# Minibinder variants against a Bacillota acyl-CoA thioester hydrolase

The starting design was a 92-residue minibinder that set its first helix and the preceding loop against an acyl-CoA thioester hydrolase from Bacillota. All structures and outcomes here were computed predictions, not experimental measurements.

Target sequence: MREIIIEEQDDKEGLESLYVRRANYYETDKMGIIHHSNYIRWFEEARLHYMEEMGWPFTKVEAMGIIIPVLSVDCQYKSMVRYDDIVDIYTKITRFSGVRMTIGYRVLDSETGELRCTGETTHCFLNGDYKPVRMKREYLELYEVFMSHVAVE

Starting binder: GETLYVDLEVPSDDVEEATGIVYMEFTNVKDVEDDDEEYYFAAFDVEVLKAVAKLPDNYEADVTITKEITYDENGNATRYVFTANINVRKKQ

This is the structural model for those sequences.
């Protein structure tokens, strides 16, 4: 995997996470344009990267017995991404209640800053019996980490 | 108390459309943390996801959710009812 990850600010409240990646040939159609289905996968990559930045990689959360399904995905396509373009994917937590979480995404061209796509995913937290977890009660440390990363608006 | 009812069968290859329902009712809910409605709704969403996930990949589902909340005389929720009406169609 050929990624360059650059963190610009680590002291801002409610920070966006930055995940930088290259648009690959296998992600394109015949015309070298990134197929729209790949943005959802890029969102996943970016949010997993964000969890690593928080000190809570997805594998660590899973080892605690927590499952985090995606409940919904929204994508708004603004401009085309082509093979070999580099994109900056900004990720932020816009809402977290301890039971559910909403994450927002912005995909920009790395060179020009042009907006390529915006998105939103919603999630909940389940235990091994596929029942919701009350994170504030059951996993206080993780709860406080997610809560501290909610974007202030 | 919790009641769950699921009626969504896996369609056979010759079925073009189907309908289904996921119903959950929570009674005697207690005064707890601020996230109680979201907690019960999340439990419901999980059941909808589990039901839809059994559908073969060549089918898609449209889900319409309704919510009913019952309150006591003091304005406290005592019952949640969630219903998902599921319309299943073969992908084009």
């Amino acid at each position: 995997m050929r990624e360059i990850i650059i963190e610009e600010q680590d002291d801002k409240e409610g920070l966006e996470s930055l995940y930088v990646r290259r648009a690959n040939y296998y992600e394109t159609d015949k015309m070298g344009i990134i197929h729209h289905s790949n943005y959802i996968r890029w969102f996943e990559e970016a949010r997993l990267h964000y969890m690593e930045e928080m000190g809570w990689p997805f594998t660590k959360v899973e080892a605690m017995g927590i499952i985090i399904p995606v409940l919904s995905v929204d994508c708004q396509y603004k401009s085309m991404v082509r093979y070999d373009d580099i994109v900056d994917i900004y990720t932020k937590i816009t809402r977290f209640s301890g039971v559910r979480m909403t994450i927002g995404y912005r995909v920009l061209d790395s060179e020009t800053g042009e907006l390529r796509c915006t998105g939103e995913t919603t999630h909940c937290f389940l235990n091994g019996d596929y029942k919701p977890v009350r994170m504030k009660r059951e996993y206080l440390e993780l709860y406080e980490v997610f809560m501290s990363h909610v974007a202030v608006e | 108390g919790e009641t769950l009812y699921v009626d969504l069968e896996v369609p056979s290859d010759d079925v073009e459309e189907a309908t289904g329902i996921v119903y959950m009712e929570f009674t005697n809910v207690k005064d707890v943390e601020d996230d109680d409605e979201e907690y019960y709704f999340a439990a419901f969403d999980v059941e909808v996801l589990k039901a839809v996930a059994k559908l073969p990949d060549n089918y898609e589902a449209d889900v319409t959710i309704t919510k009913e909340i019952t309150y006591d005389e003091n304005g406290n929720a005592t019952r949640y009812v969630f219903t998902a009406n599921i319309n299943v169609r073969k992908k084009q």

Along the binder's helix, Tyr39, Ala42 and Ala43 gathered around target Pro132, Val46 rested on target Leu126, and Phe41 lay against target Arg100. Acidic binder residues formed salt bridges with the target's arginines: Glu33 with Arg137, Asp35 and Asp36 with Arg134, Glu38 with Arg95, and Asp45 with Arg100. Each round was compared with the baseline, the best design up to that point.

## The start of the helix and the adjoining loop

Round 1, Tyr39→Trp + Tyr40→Arg, ranked about level with the baseline and was not kept. Trp39 retained the contacts with target Pro132 and Arg134, reached target Val99 and hydrogen-bonded to the Pro132 backbone. Arg40 put a positive charge near target Arg134, which Tyr40 had only grazed, and binder Asp35 lost its bridge to that arginine. Gains and losses may have cancelled.

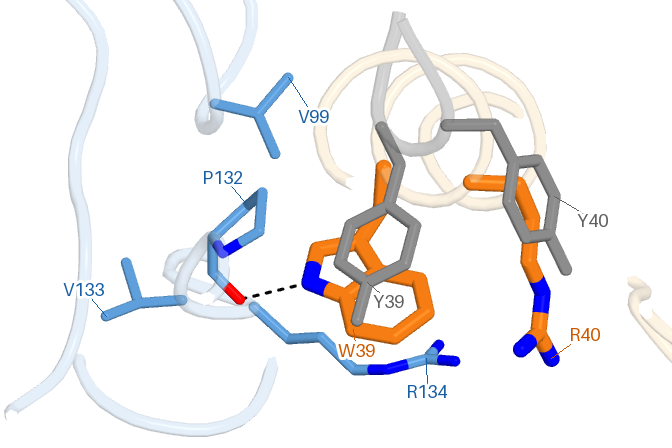
Tyr39→Trp + Tyr40→Arg beside target Val99, Pro132 and Arg134, with old side chains gray, new ones orange and target residues blue. These views use one predicted model apiece and draw its polar contacts as dashes; the text goes by what most predictions agree on, which may be fewer bonds.

In round 2, Glu33→Arg + Glu38→Lys came out behind in the prediction. The glutamates had paired with target Arg137 and Arg95, and the variant could not be placed reliably. Positive side chains probably met repulsion there, though neither replacement could be blamed separately.

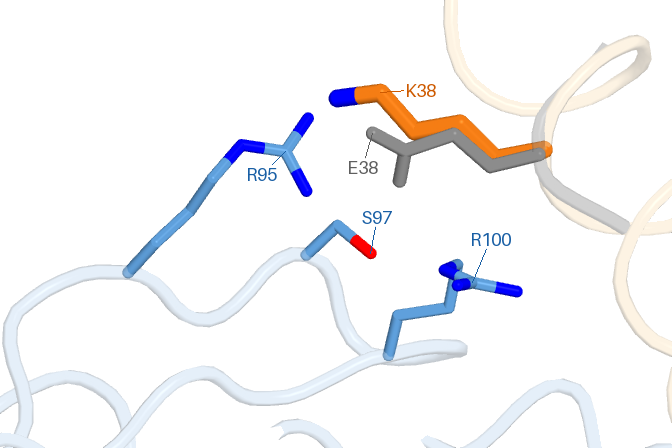
Glu38→Lys overlaid on the earlier design's pose, near target Arg95, Ser97 and Arg100.

Asp36→Tyr, in round 3, was disfavored by the calculation. The aspartate had bridged to target Arg134, whereas the tyrosine variant gave no dependable binding geometry. An aromatic ring may have been too bulky for this spot.

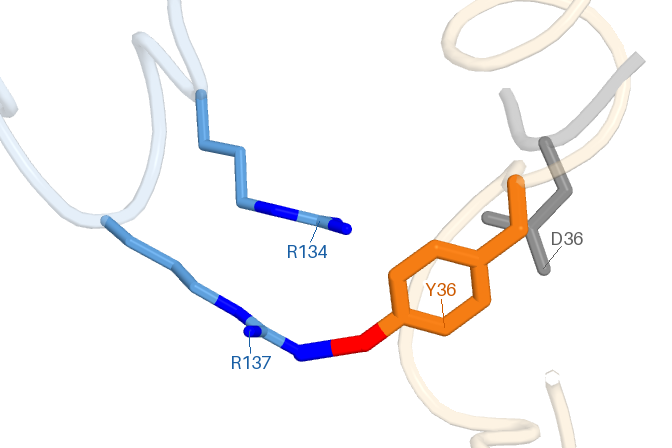
Asp36→Tyr with target Arg134 and Arg137.

Round 4 made the single replacement Glu38→Arg, which ranked worse. Glu38 had paired with target Arg95, hydrogen-bonded to target Ser97 and leaned on target Arg100. The new contacts were uncertain, but a positive charge between two arginines was a likely liability.

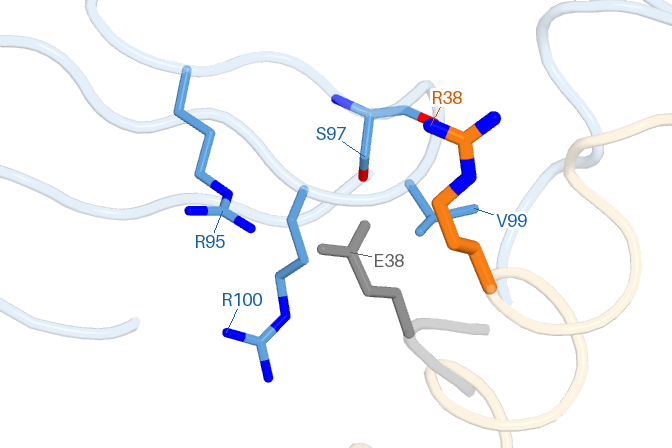
Glu38→Arg among target Arg95, Ser97, Val99 and Arg100.

## The helix face and its acidic flank

Glu38→Asp + Ala42→Val came out ahead in the prediction in round 5 and became the baseline. The shorter Asp38 still engaged target Ser97 and Arg100, without the Arg95 bridge in this model. Where Ala42 had met only target Pro132, valine also reached Val99, Arg100 and Cys124. Binder Glu33 gained a bridge to target Arg134, while binder Asp45 lost its own to target Arg100. This round alone could not show which replacement helped.

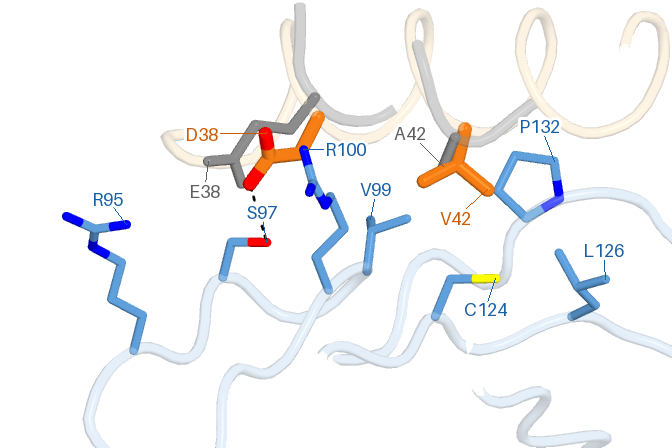
Glu38→Asp + Ala42→Val facing target Arg95, Ser97, Val99, Arg100, Cys124 and Pro132.

In round 6, Glu33→Gly + Glu47→Gln ranked far worse, with no trustworthy placement. Glu33 in the loop had bridged to target Arg134 and Arg137, while Glu47 in the helix had no consistent partner. Losing two negative charges near a basic surface, or loosening the loop with glycine, could have been responsible.

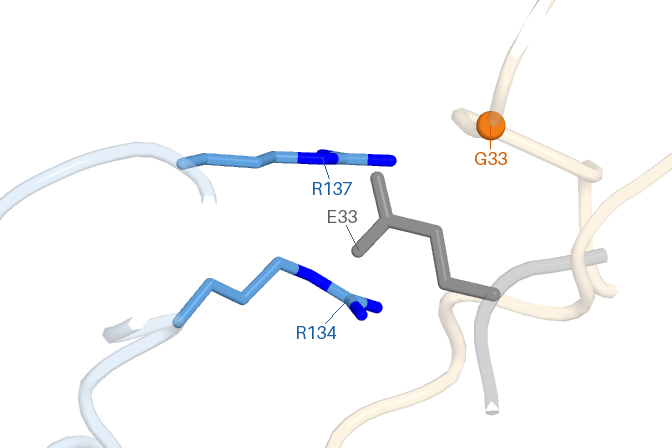
Glu33→Gly superimposed on the earlier pose, with target Arg134 and Arg137.

Round 7, Val42→Tyr, was strongly disfavored by the calculation. Valine had nestled among target Val99, Arg100, Cys124 and Pro132, and the variant found no convincing fit. Tyrosine probably needed more room than this face of the helix allowed.

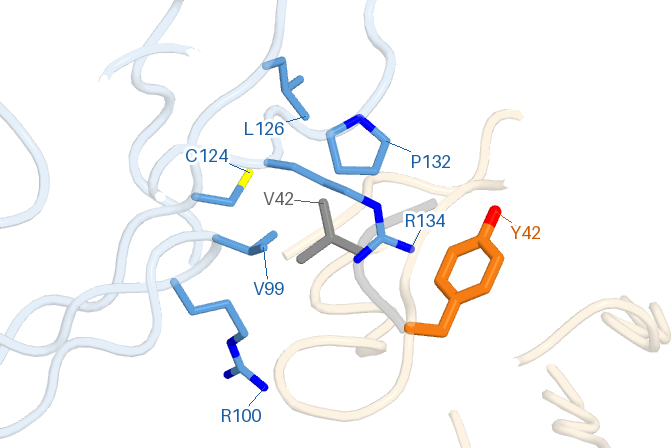
Val42→Tyr laid onto the earlier pose, amid target Val99, Arg100, Cys124 and Pro132.

With Asp35→Asn + Val46→Asp, round 8 fell far behind in the prediction. Asp35 had contacted target Val99 and Arg134, and Val46 had covered target Leu126; the variant's position was unresolved. Neutralizing a salt-bridge partner and putting a charge against a leucine were both plausible costs.

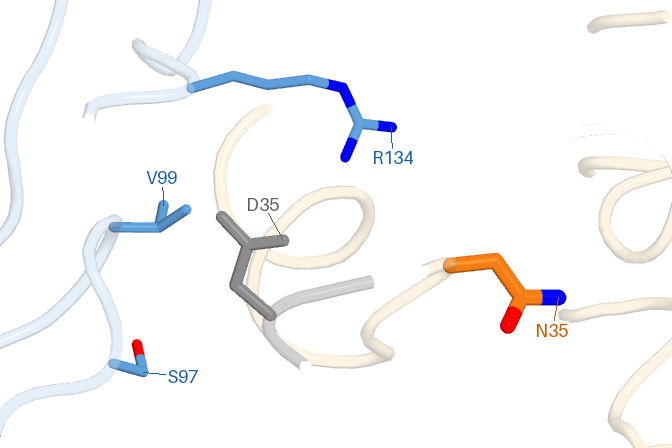
Asp35→Asn overlaid on the earlier pose, beside target Ser97, Val99 and Arg134.

## Around the loop–helix junction

Asp36→Ala ranked better in round 9 and was carried forward. Alanine gave up the bridge to target Arg134 and only brushed that residue. Binder Glu33 also lost its bridges to target Arg134 and Arg137, and target Val99 now touched binder Asp38 instead of Tyr39. These contacts did not explain the gain. Alanine's preference for helices, or less crowding of negative charges within the binder, may have contributed.

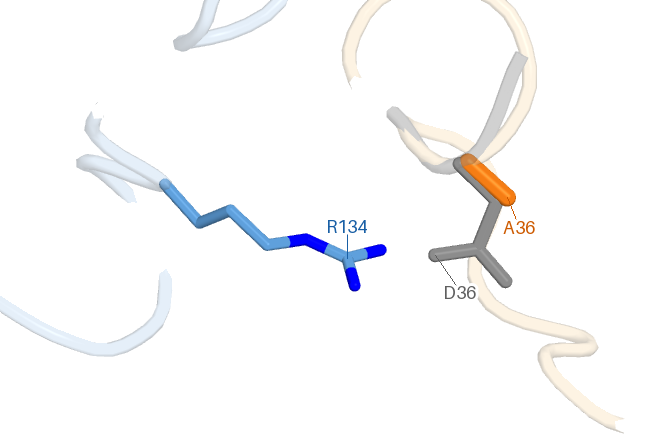
Asp36→Ala next to target Arg134.

In round 10, Asp35→Thr was heavily disfavored by the calculation. Threonine met target Ser97 in place of the aspartate's contact with Val99 and bridge to Arg134. Binder Asp34 also lost a bridge to target Lys136, although binder Glu33 regained one to target Arg137. The loop seemed to depend on a carboxylate at position 35.

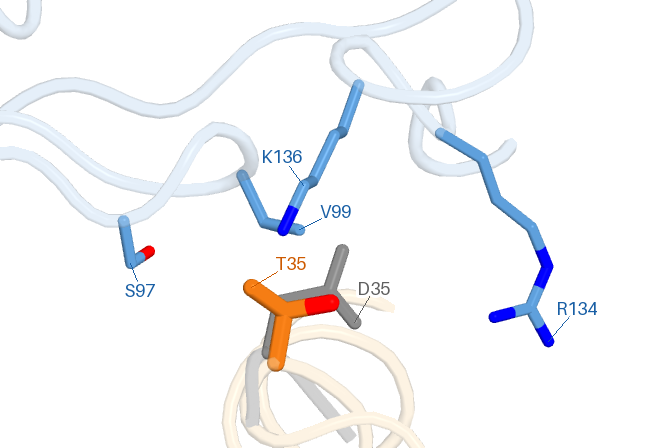
Asp35→Thr with target Ser97, Val99, Arg134 and Lys136.

The neighboring replacement Asp34→Val, in round 11, ranked far worse. Aspartate had paired with target Lys136, but valine held no lasting contact. Binder Asp35 also came away from target Val99 and Arg134, while binder Glu33 returned to target Arg137. Together with the previous round, this suggested that the adjacent aspartates helped position each other.

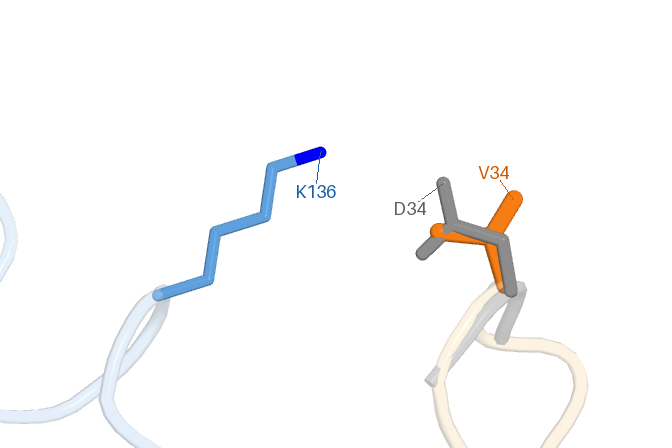
Asp34→Val near target Lys136.

## Along the helix and back to the loop

Round 12, Asp45→Leu, came out about even in the prediction, and Asp45 stayed. Both side chains only skimmed target Leu71, and binder Asp38 gained a bridge to target Arg100. The added hydrophobic surface apparently found little to cover.

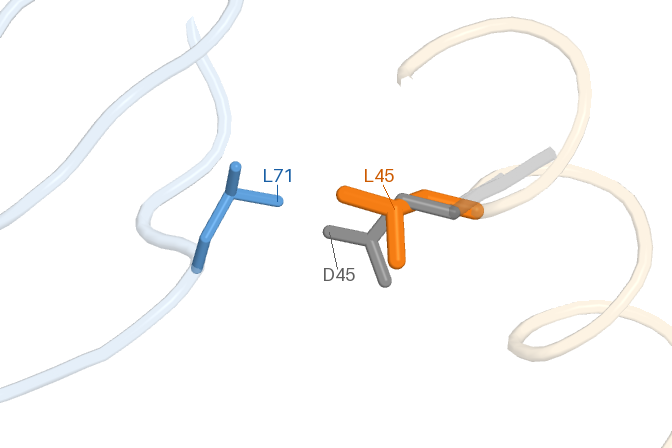
Asp45→Leu beside target Leu71.

Asp31→Glu + Ala36→Leu came out far behind in round 13's prediction. Asp31 in the loop had bridged to target Arg134 and Arg137, yet glutamate, despite its equal charge, kept no steady partner. Leu36, like alanine, scarcely reached target Arg134. Binder Asp35 lost contact with target Val99, and binder Asp38 lost a bridge to target Arg95 seen in this baseline. Extra length at 31 or bulk at 36 could have disturbed the fit.

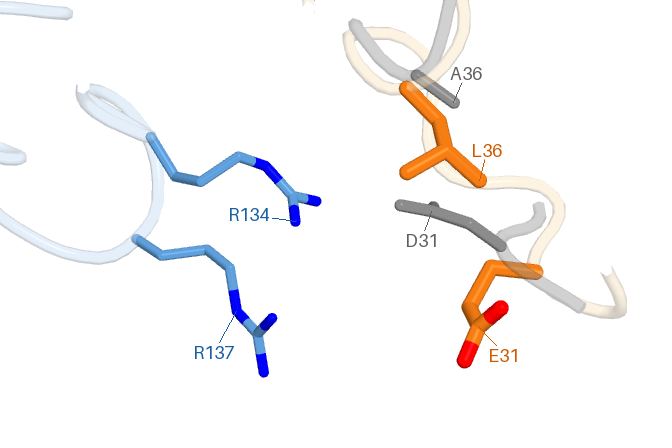
Asp31→Glu + Ala36→Leu with target Arg134 and Arg137.

Round 14 combined Ala36→Trp + Val42→Tyr and ranked far worse. Ala36 had sat at the edge of target Arg134 and Val42 against the patch around target Pro132, but the variant had no credible docked arrangement. Tyr42 had already fared badly alone, so the tryptophan's share remained unknown.

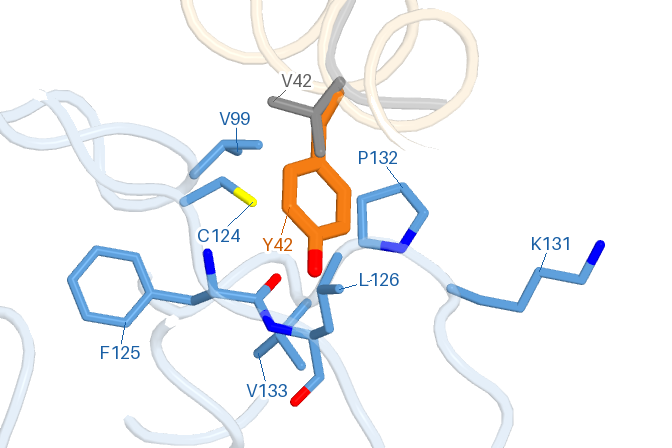
Val42→Tyr from round 14 on the earlier pose, near target Val99, Cys124, Leu126 and Pro132.

In round 15, Asp31→Ala was sharply disfavored by the calculation. It removed the carboxylate that had paired with target Arg134 and Arg137, and the binder's placement became uncertain. Asp31 therefore appeared to anchor the loop.

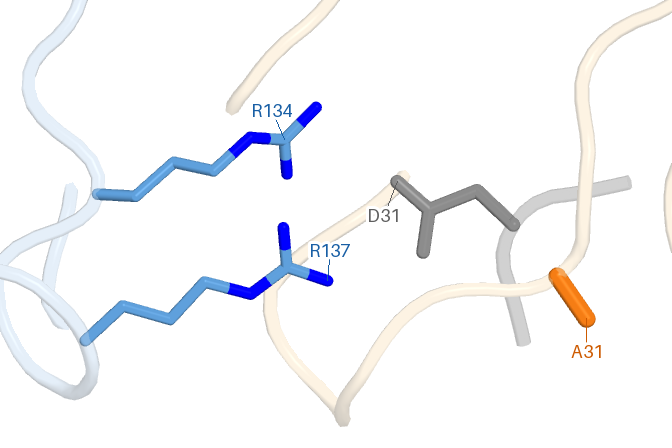
Asp31→Ala beside target Arg134 and Arg137.

Val42→Ala, in round 16, came out far ahead in the prediction and was kept. The restored alanine touched only target Pro132, giving up Val99, Arg100 and Cys124, and binder Asp31 lost its bridge to target Arg137. Farther along the helix, however, Asp45 settled against target Leu71 and bridged to target Arg100, and Leu49 reached target Pro69. The smaller side chain probably let the helix seat better. This also pointed to Asp38 as the source of the gain in round 5, although position 36 had changed since.

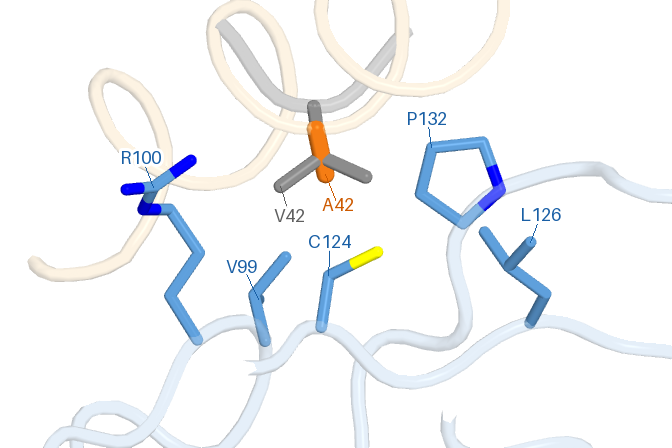
Val42→Ala among target Val99, Arg100, Cys124, Leu126 and Pro132.

## The whole interface

The best design was that of round 16, differing from the start by Asp36→Ala + Glu38→Asp. It ranked far better than the starting design, and its interface was predicted with confidence.

Final binder: GETLYVDLEVPSDDVEEATGIVYMEFTNVKDVEDDAEDYYFAAFDVEVLKAVAKLPDNYEADVTITKEITYDENGNATRYVFTANINVRKKQ

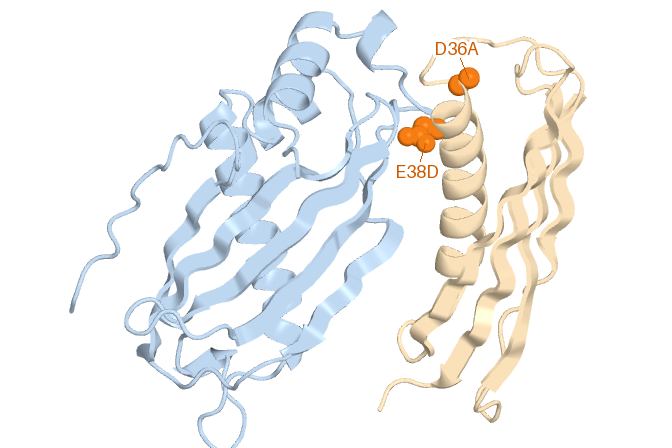
The final complex, with the target pale blue, the binder pale orange, and the side chains from Asp36→Ala + Glu38→Asp as orange spheres.

The predictions favored an acidic loop, with binder Asp31 and Asp35 paired to target Arg134 and binder Asp34 to target Lys136. On the helix they favored an acid at 38, probably best as aspartate, facing target Arg95, Ser97 and Arg100, and small alanines at 36 and 42. Packing came from binder Tyr39, Ala42 and Ala43 around target Pro132, Phe41 on target Arg100, Val46 on target Leu126 and Tyr130, and Leu49 on target Pro69 and Leu71, though most of these positions were never varied alone. Binder Asp45 bridged to target Arg100, but leucine had been tolerated there in an earlier variant.

The changes to avoid, by these predictions, were positive charge facing the target's arginines, loss of the loop aspartates, and bulk at binder positions 36 and 42, even when a larger side chain touched more of the target.